The target is a DUF3126 family protein from Alphaproteobacteria.

Target sequence: MLHHLCRRTTKRDEQVKPEEIKKLDAYLKRTFSSTDLSVRALPKQGDTAEVYKGDEFIGTLSKDTEEGELSYHLTVTILDIDLE

Starting antibody Fv, numbered sequentially along each chain: VH: QVQLVESGGGVVRPGRSLRLSCAASGFTLGDYFMNWVRQAPGKGLEWVAYISKYGYRKYYRDSVKGRFTISRDDSKNTLYLQMNSLRTEDTAVYYCARLYYRKKSPDEMLFGLDVWGLGTTVTVSS VL: DIVMTQSPLSLSVTPGEPASISCRSSQSLLSSRGHTFLDWYLQKPGHSPQLLIYLASNRFSGVPDRFSGSGSGTEYTLKISRVEAEDVGVYYCMQSFQKPYTFGQGTKLEIK

A model of the two together, with the target as the first chain:
């Protein structure tokens, strides 16, 4: 049967938990050698966190559990003006 | 605190050169796009030149292309405008202005000339 | 080049009364990402310009809330809900959508 009535809220296991935020934060700081990188939880429930450098928004981290393996995707949108 | 101060203006005859400096204090110039804007006596504001944060792009208004060169020396926290082959229509107060660009969230940003210098007067007269 | 046209070019306002300044662009200032690259600046007598409104409607830090910007497409408005003596000066709109950046002609605001 096709499940067209899938709920729109993030499932509990798909949420980025506070302990995951801490681990992702430490990982990004170490991997990019940048102490002012930070990972911030979104206020509402969600499978996404935000990445900042200082107070500047850099991109998003999206939690992915659909392949039977936990992973996180960092997405950074780079605008032409960012390269000037 | 955050301040821009221009210098190097003066009175010169047509065909001569001047070099304007814009000293930044309270912030790191290398983090910002910079502009020169001028204002002729009794007239409005006129954008002159732009230099990108990393220096890969420079833009000029058509009437100054080939005569003016914008540059930056981030080690001295200073912006420059080299003005060659000056004409009487270049007479103006010259301001440097900081373009503040910052992404605040996925959908919000700051984008504007948020810090202006005090201005330096260039008079080109025969 | 994008032409910016302001109206009126001057206005005289009794303190406490509202003021409205219009700016029209010769083409849209709306980017594909949804930002409108229109700023408002005030130049008080004897001073450098100062930023009031950026991206059409955002008040810059420290600007009193009696100032507001609105508009889309090619028409933009700066409103002052209650003019004060310190608001005297010349108001400029500027587009930063493309180089060369261009200003309107300015609107001189005077008291009374």
């Amino acid at each position: 049967m096709l499940h067209h009535l899938c709920r729109r809220t993030t499932k509990r296991d798909e949420q980025v938990k506070p302990e995951e935020i801490k681990k992702l934060d430490a990982y990004l700081k170490r991997t990019f050698s940048s102490t002012d990188l930070s990972v911030r939880a979104l206020p509402k429930q969600g499978d996404t966190a935000e990445v900042y450098k200082g107070d500047e928004f850099i991109g998003t981290l999206s939690k992915d559990t659909e392949e039977g393996e936990l992973s996180y995707h960092l997405t950074v949108t780079i605008l032409d003006i960012d390269l000037e | 605190q955050v301040q821009l101060v221009e210098s190097g203006g003066g009175v010169v005859r047509p065909g001569r050169s001047l070099r304007l400096s814009c000293a930044a204090s309270g912030f790191t110039l290398g983090d910002y796009f910079m502009n020169w804007v001028r204002q002729a006596p009794g007239k409005g504001l006129e954008w002159v030149a732009y230099i990108s944060k990393y220096g890969y792009r420079k833009y000029y208004r058509d009437s100054v292309k080939g005569r003016f060169t914008i540059s930056r020396d981030d080690s001295k926290n200073t912006l420059y405008l080299q003005m060659n082959s000056l004409r009487t229509e270049d007479t103006a107060v010259y301001y440097c202005a900081r373009l503040y660009y910052r992404k605040k969230s996925p959908d919000e940003m700051l984008f504007g000339l948020d810090v202006w210098g005090l201005g330096t007067t260039v008079t080109v007269s025969s | 080049d994008i032409v910016m046209t302001q109206s009126p070019l001057s206005l005289s306002v009794t303190p406490g009364e509202p003021a409205s300044i219009s700016c029209r662009s010769s083409q849209s200032l709306l980017s594909s990402r949804g930002h409108t690259f229109l700023d408002w600046y005030l130049q008080k007598p004897g001073h450098s310009p100062q930023l009031l409104i950026y991206l059409a409607s955002n008040r810059f830090s420290g600007v009193p809330d009696r100032f507001s910007g609105s508009g889309s497409g090619t028409e933009y408005t700066l409103k002052i809900s209650r003019v004060e003596a310190e608001d005297v000066g010349v108001y400029y709109c500027m587009q930063s959508f493309q180089k060369p950046y261009t200003f309107g002609q300015g609107t001189k605001l005077e008291i009374k």

All structures and outcomes here are computed predictions, and none has been confirmed by experiment.

What does heavy-chain Y101L, in CDR-H3, do to the starting design? It is predicted to weaken binding greatly. Tyr101 rests against the target's helical Ile81 and Asp82 and hydrogen-bonds to Asp82. The mutant cannot be placed reliably on the target, but leucine has neither the ring nor the hydroxyl, which may explain the loss.

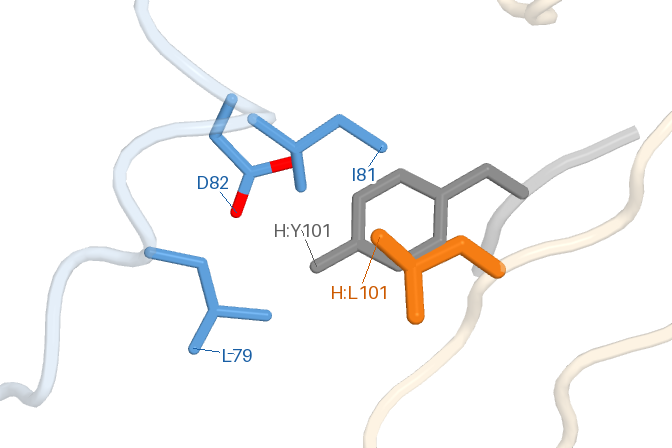
Heavy-chain Y101L, with the old side chain gray, the new one orange, and target Leu79, Ile81 and Asp82 blue. In every panel, a dashed line is a polar contact in that particular model; a bond that most other predictions lack is treated as absent in the text.

How does heavy-chain G55K in CDR-H2 fare together with P106D in CDR-H3? The pair is computed to be highly unfavorable. Gly55 only grazes target Glu84, while Pro106 lies against target Phe57. No dependable complex emerges. A carboxylate may be a poor neighbor for that aromatic ring, though either substitution could be responsible.

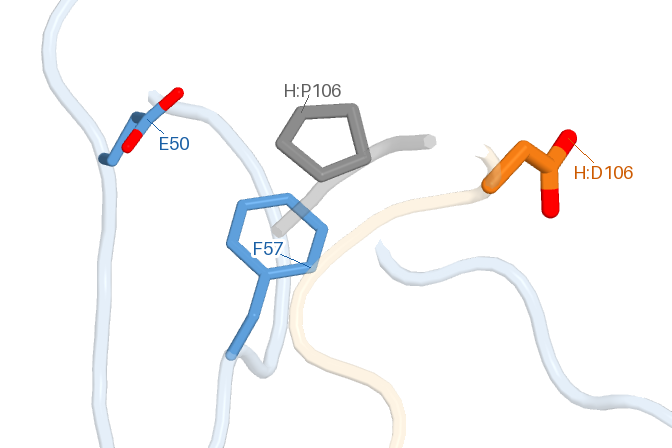
Heavy-chain P106D laid onto the earlier design's pose, near target Glu50 and Phe57.

What if the heavy chain takes R57K in CDR-H2 and S105P, P106L and F111L in CDR-H3? Predicted binding falls sharply. In the starting design, Arg57 forms salt bridges with target Asp80 and Glu84, Ser105 skims target Tyr52 and Phe57, and Pro106 and Phe111 meet target Phe57 and Ile81, respectively. Moving a proline could reshape the loop, but the mutant's position is too uncertain to tell.

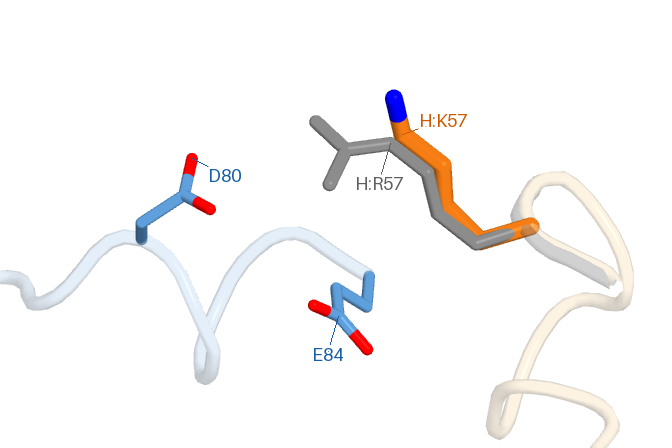
Heavy-chain R57K laid onto the earlier design's pose, near target Asp80 and Glu84.

What comes of heavy-chain F33G, Y54D and S105N with light-chain R33F? The combination is predicted to be damaging. Heavy-chain Phe33 in CDR-H1 contacts target Ile81, Tyr54 in CDR-H2 contacts target Glu84, and light-chain Arg33 in CDR-L1 contacts target Leu79. The new contacts are unresolved, although losing a ring and placing an acid near Glu84 are both plausible costs.

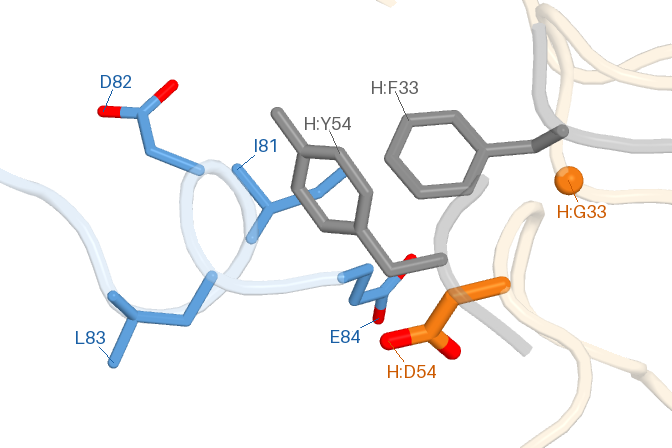
Heavy-chain Y54D and F33G, with target Ile81, Asp82, Leu83 and Glu84.

How do heavy-chain S52G and Y54N, both in CDR-H2, affect the design? They are predicted to strengthen binding, and this mutant becomes the current lead. Ser52 and Tyr54 both hydrogen-bond to the backbone of target Glu84, whereas Gly52 and Asn54 hardly reach it. Instead, Glu84 gains a backbone hydrogen bond with heavy-chain Lys53 and a salt bridge with light-chain Lys99. The smaller residues may let the target's acidic end settle among new partners.

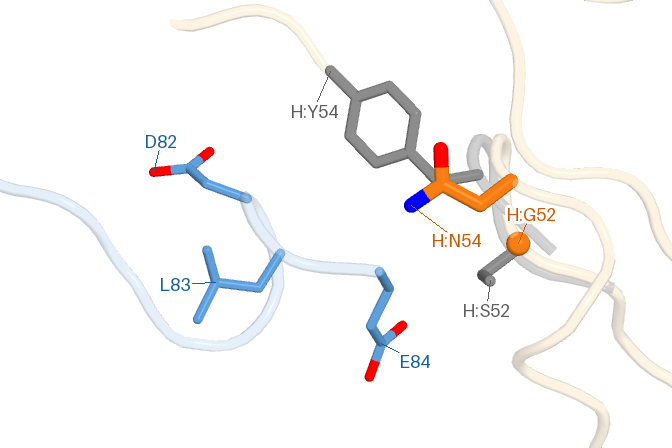
Heavy-chain Y54N and S52G, with target Asp82, Leu83 and Glu84.

What happens when the current lead receives heavy-chain Y101F and K103L in CDR-H3? The result is computed to be unfavorable. Phe101 contacts target Leu79 and Ile81 but cannot hydrogen-bond to Asp82. Leu103 keeps the backbone pairing with target Phe57, yet loses lysine's salt bridge to Asp82 and hydrogen bond to the Thr77 backbone. Nonpolar contact apparently does not make up for these polar links.

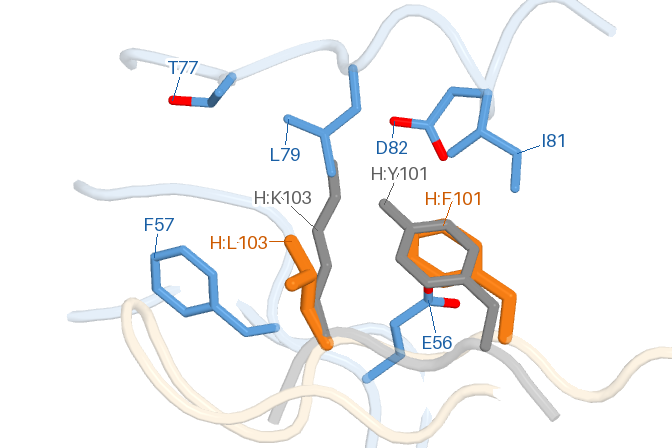
Heavy-chain K103L and Y101F, with target Phe57, Thr77, Leu79, Ile81 and Asp82.

What about a small polar residue, as in heavy-chain Y101N? It is predicted to be severely damaging, and no trustworthy bound arrangement is found. Asparagine can form hydrogen bonds, but it is probably too short to cover target Ile81 and reach Asp82 as tyrosine does.

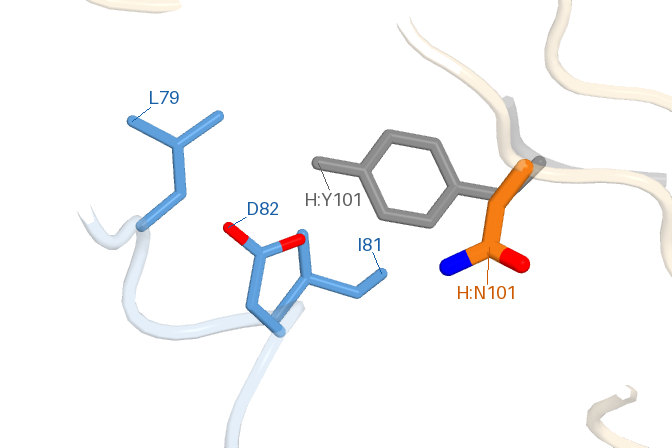
Heavy-chain Y101N, with target Leu79, Ile81 and Asp82.

How does heavy-chain K103R compare? It is predicted to be tolerated, with essentially no change, so the current lead keeps lysine. Arginine reproduces the hydrogen bonds to the backbones of target Phe57 and Thr77, the contact with Leu79 and the salt bridge to Asp82. Either long, positive side chain seems to serve.

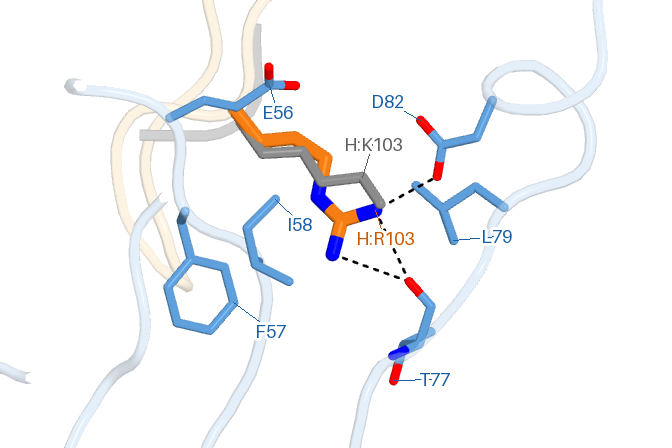
Heavy-chain K103R, with target Phe57, Thr77, Leu79 and Asp82.

What follows from heavy-chain M109T and F111Y, further along CDR-H3? They are predicted to weaken binding. Position 109 has no lasting target contact before or after, and Tyr111 meets target Ile81 just as phenylalanine does. However, heavy-chain Tyr101 loses its packing against target Asp82, which suggests an indirect disturbance of the loop.

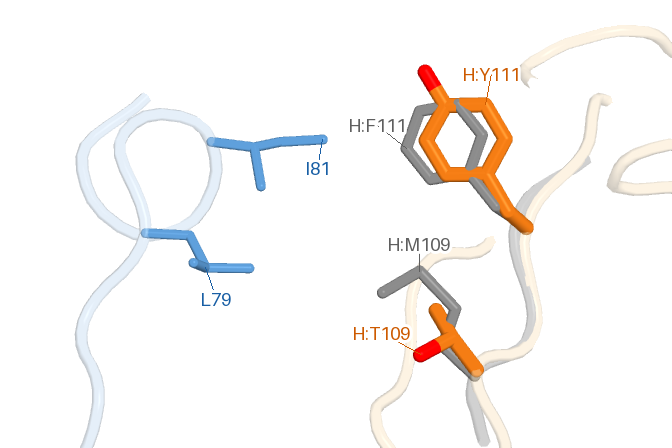
Heavy-chain F111Y and M109T, with target Leu79 and Ile81.

What is the effect of heavy-chain Y50R and G52R in CDR-H2, combined with Y101R and K103N? The set is computed to be strongly unfavorable. It replaces Tyr50, which hydrogen-bonds to target Glu84, along with the residues that hold target Asp82. The mutant has no reliable placement, but adding arginines evidently does not suffice to complement this acidic surface.

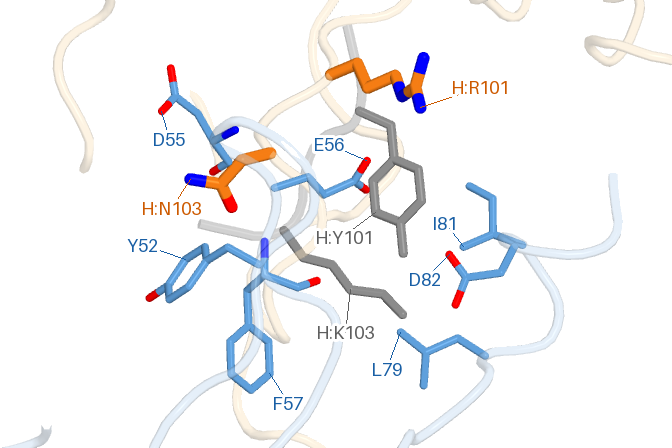
Heavy-chain K103N and Y101R laid onto the earlier design's pose, near target Glu56, Phe57, Ile81 and Asp82.

Where do heavy-chain F33Y, Y59N, R102P and K104D, spread over that chain's CDRs, take the design? Binding is predicted to be much weaker. In the current lead, Phe33 contacts target Ile81 and Glu84, Tyr59 and Arg102 brush target Glu84 and Glu56, respectively, and the Lys104 backbone hydrogen-bonds to target Tyr52. The new geometry is undetermined. Proline might distort CDR-H3, and aspartate might be repelled by the target's acids.

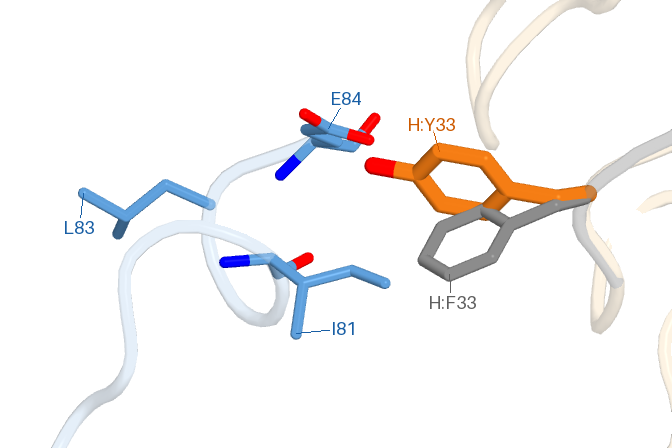
Heavy-chain F33Y laid onto the earlier design's pose, near target Ile81, Leu83 and Glu84.

And heavy-chain F33P by itself? It is computed to be about neutral and is not carried forward. Proline gives up the ring's contacts with target Ile81 and Glu84, and heavy-chain Lys53 loses its backbone bond to Glu84. The contacts do not explain why these losses are tolerated.

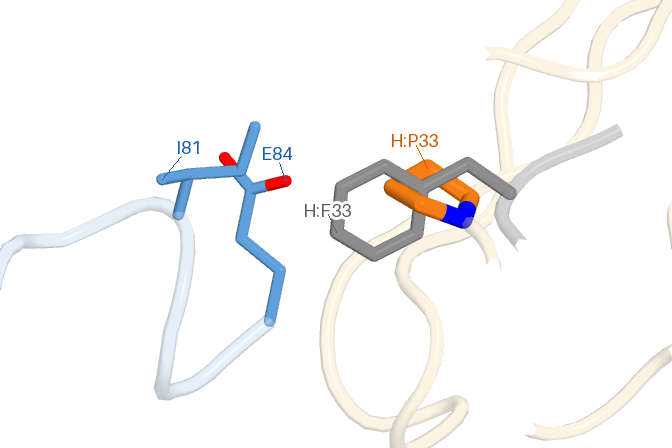
Heavy-chain F33P, with target Ile81 and Glu84.

What does heavy-chain R102M do in CDR-H3? It is predicted to be advantageous and joins the current lead. Arg102, which pairs with target Glu56 in the starting design, scarcely touches it once CDR-H2 has changed. Methionine lies against both Asp55 and Glu56. Even beside acids, a flexible side chain that fits may be worth more than a poorly engaged charge.

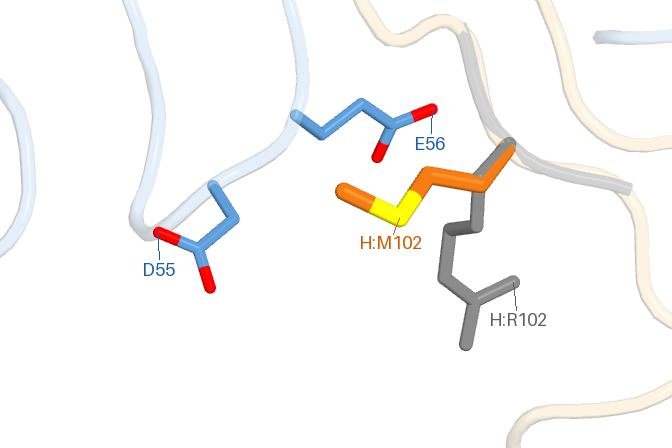
Heavy-chain R102M, with target Asp55 and Glu56.

How does the design respond to heavy-chain Y101F with S105F? Predicted binding weakens substantially. Phe101 retains contact with target Ile81 but lets go of Asp82. Unlike the lightly engaged serine, Phe105 settles against target Leu42, Glu50 and Phe57, while heavy-chain Pro106 loses its contacts with Glu50 and Phe57. The missing hydroxyl and the displaced neighbor may both contribute.

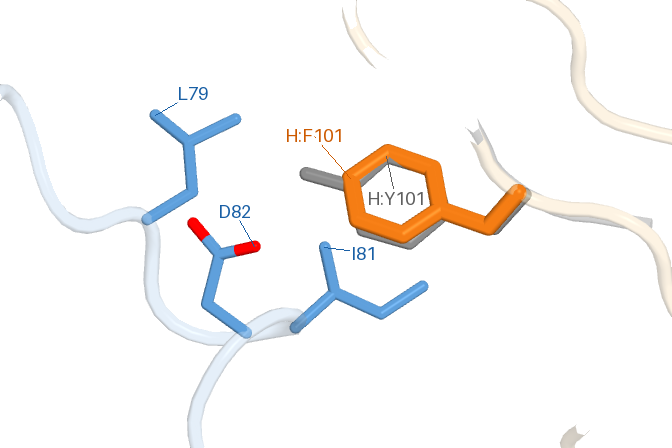
Heavy-chain Y101F, with target Leu79, Ile81 and Asp82.

What comes of heavy-chain F33K, R57T and P106Y with light-chain R33Q? The combination is computed to be favorable and becomes the current lead. Heavy-chain Lys33 stays against target Ile81 and adds a hydrogen bond to its backbone. Tyr106 keeps proline's contact with target Phe57, reaches Leu42, and bonds through its own backbone to Glu50. Thr57 and light-chain Gln33 preserve the arginines' contacts with target Glu84 and Leu79, respectively. Elsewhere, heavy-chain Asn54 now grips target Glu84, and Lys103 leans on target Phe57. The added hydrogen bonds and aromatic surface plausibly help, but no single substitution can take the credit.

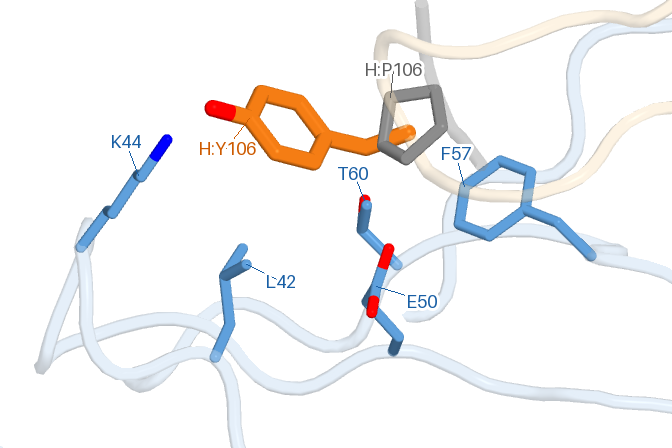
Heavy-chain P106Y, with target Leu42, Lys44, Glu50, Phe57 and Thr60.

What does heavy-chain Y101R do on its own? It is predicted to be very damaging. Arginine forms a salt bridge with target Asp82, but tyrosine's packing against Ile81 and Asp82 disappears. A matching charge appears to be a poor exchange for the ring's fit.

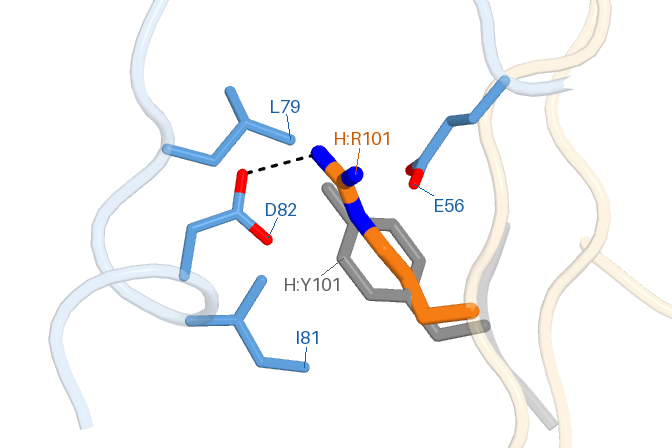
Heavy-chain Y101R, with target Glu56, Leu79, Ile81 and Asp82.

How does heavy-chain N54H fare in CDR-H2? Predicted binding is about unchanged, and the current lead keeps asparagine. Asn54 hydrogen-bonds to the backbones of target Leu83 and Glu84, whereas histidine makes no persistent contact. Heavy-chain Lys33 gains contact with Glu84, which may compensate.

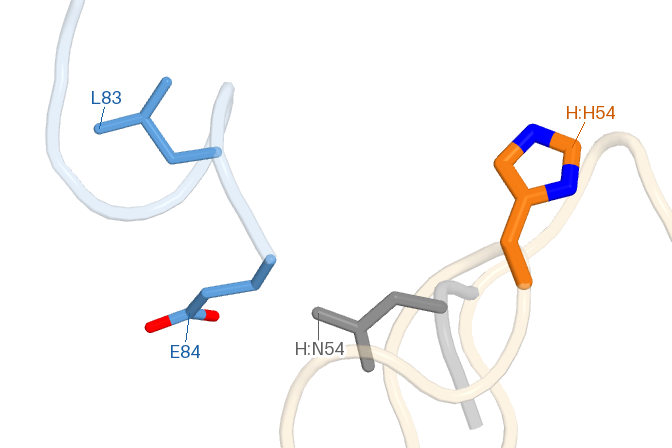
Heavy-chain N54H, with target Leu83 and Glu84.

The best design overall carries heavy-chain F33K, S52G, Y54N, R57T, R102M and P106Y with light-chain R33Q. It is predicted to bind far more strongly than the starting design, and its interface is modelled with moderate confidence.

Final design: VH: QVQLVESGGGVVRPGRSLRLSCAASGFTLGDYKMNWVRQAPGKGLEWVAYIGKNGYTKYYRDSVKGRFTISRDDSKNTLYLQMNSLRTEDTAVYYCARLYYMKKSYDEMLFGLDVWGLGTTVTVSS VL: DIVMTQSPLSLSVTPGEPASISCRSSQSLLSSQGHTFLDWYLQKPGHSPQLLIYLASNRFSGVPDRFSGSGSGTEYTLKISRVEAEDVGVYYCMQSFQKPYTFGQGTKLEIK

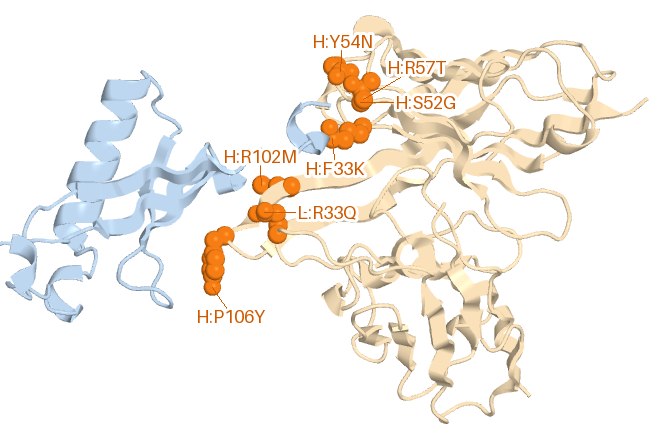
The final complex, with the target pale blue, the binder pale orange, and side chains that differ from the start as orange spheres.

The predictions favor a binder whose heavy-chain CDR-H3 holds the target's Ile81 and Asp82 while pairing with the Phe57 backbone. The clearest preference is for heavy-chain Tyr101, which offers a ring and a hydrogen bond together. Heavy-chain position 103 suits lysine or arginine, and 102 does better with methionine than arginine. With the weaker evidence of grouped substitutions, the predictions also favor heavy-chain Phe111 and Lys33 beside target Ile81, heavy-chain Tyr106 against target Leu42 and Phe57, and light-chain Gln33 on target Leu79.

Around target Glu84, they favor the compact heavy-chain pair Gly52 and Asn54, with heavy-chain Tyr50 and Lys53 and light-chain Lys99 supplying polar contacts. Heavy-chain positions 33 and 54 allow some variation. The changes to avoid, by these predictions, are replacing heavy-chain Tyr101, stripping away the polar links to target Asp82, and trading a close fit for positive charge merely because the target site is acidic.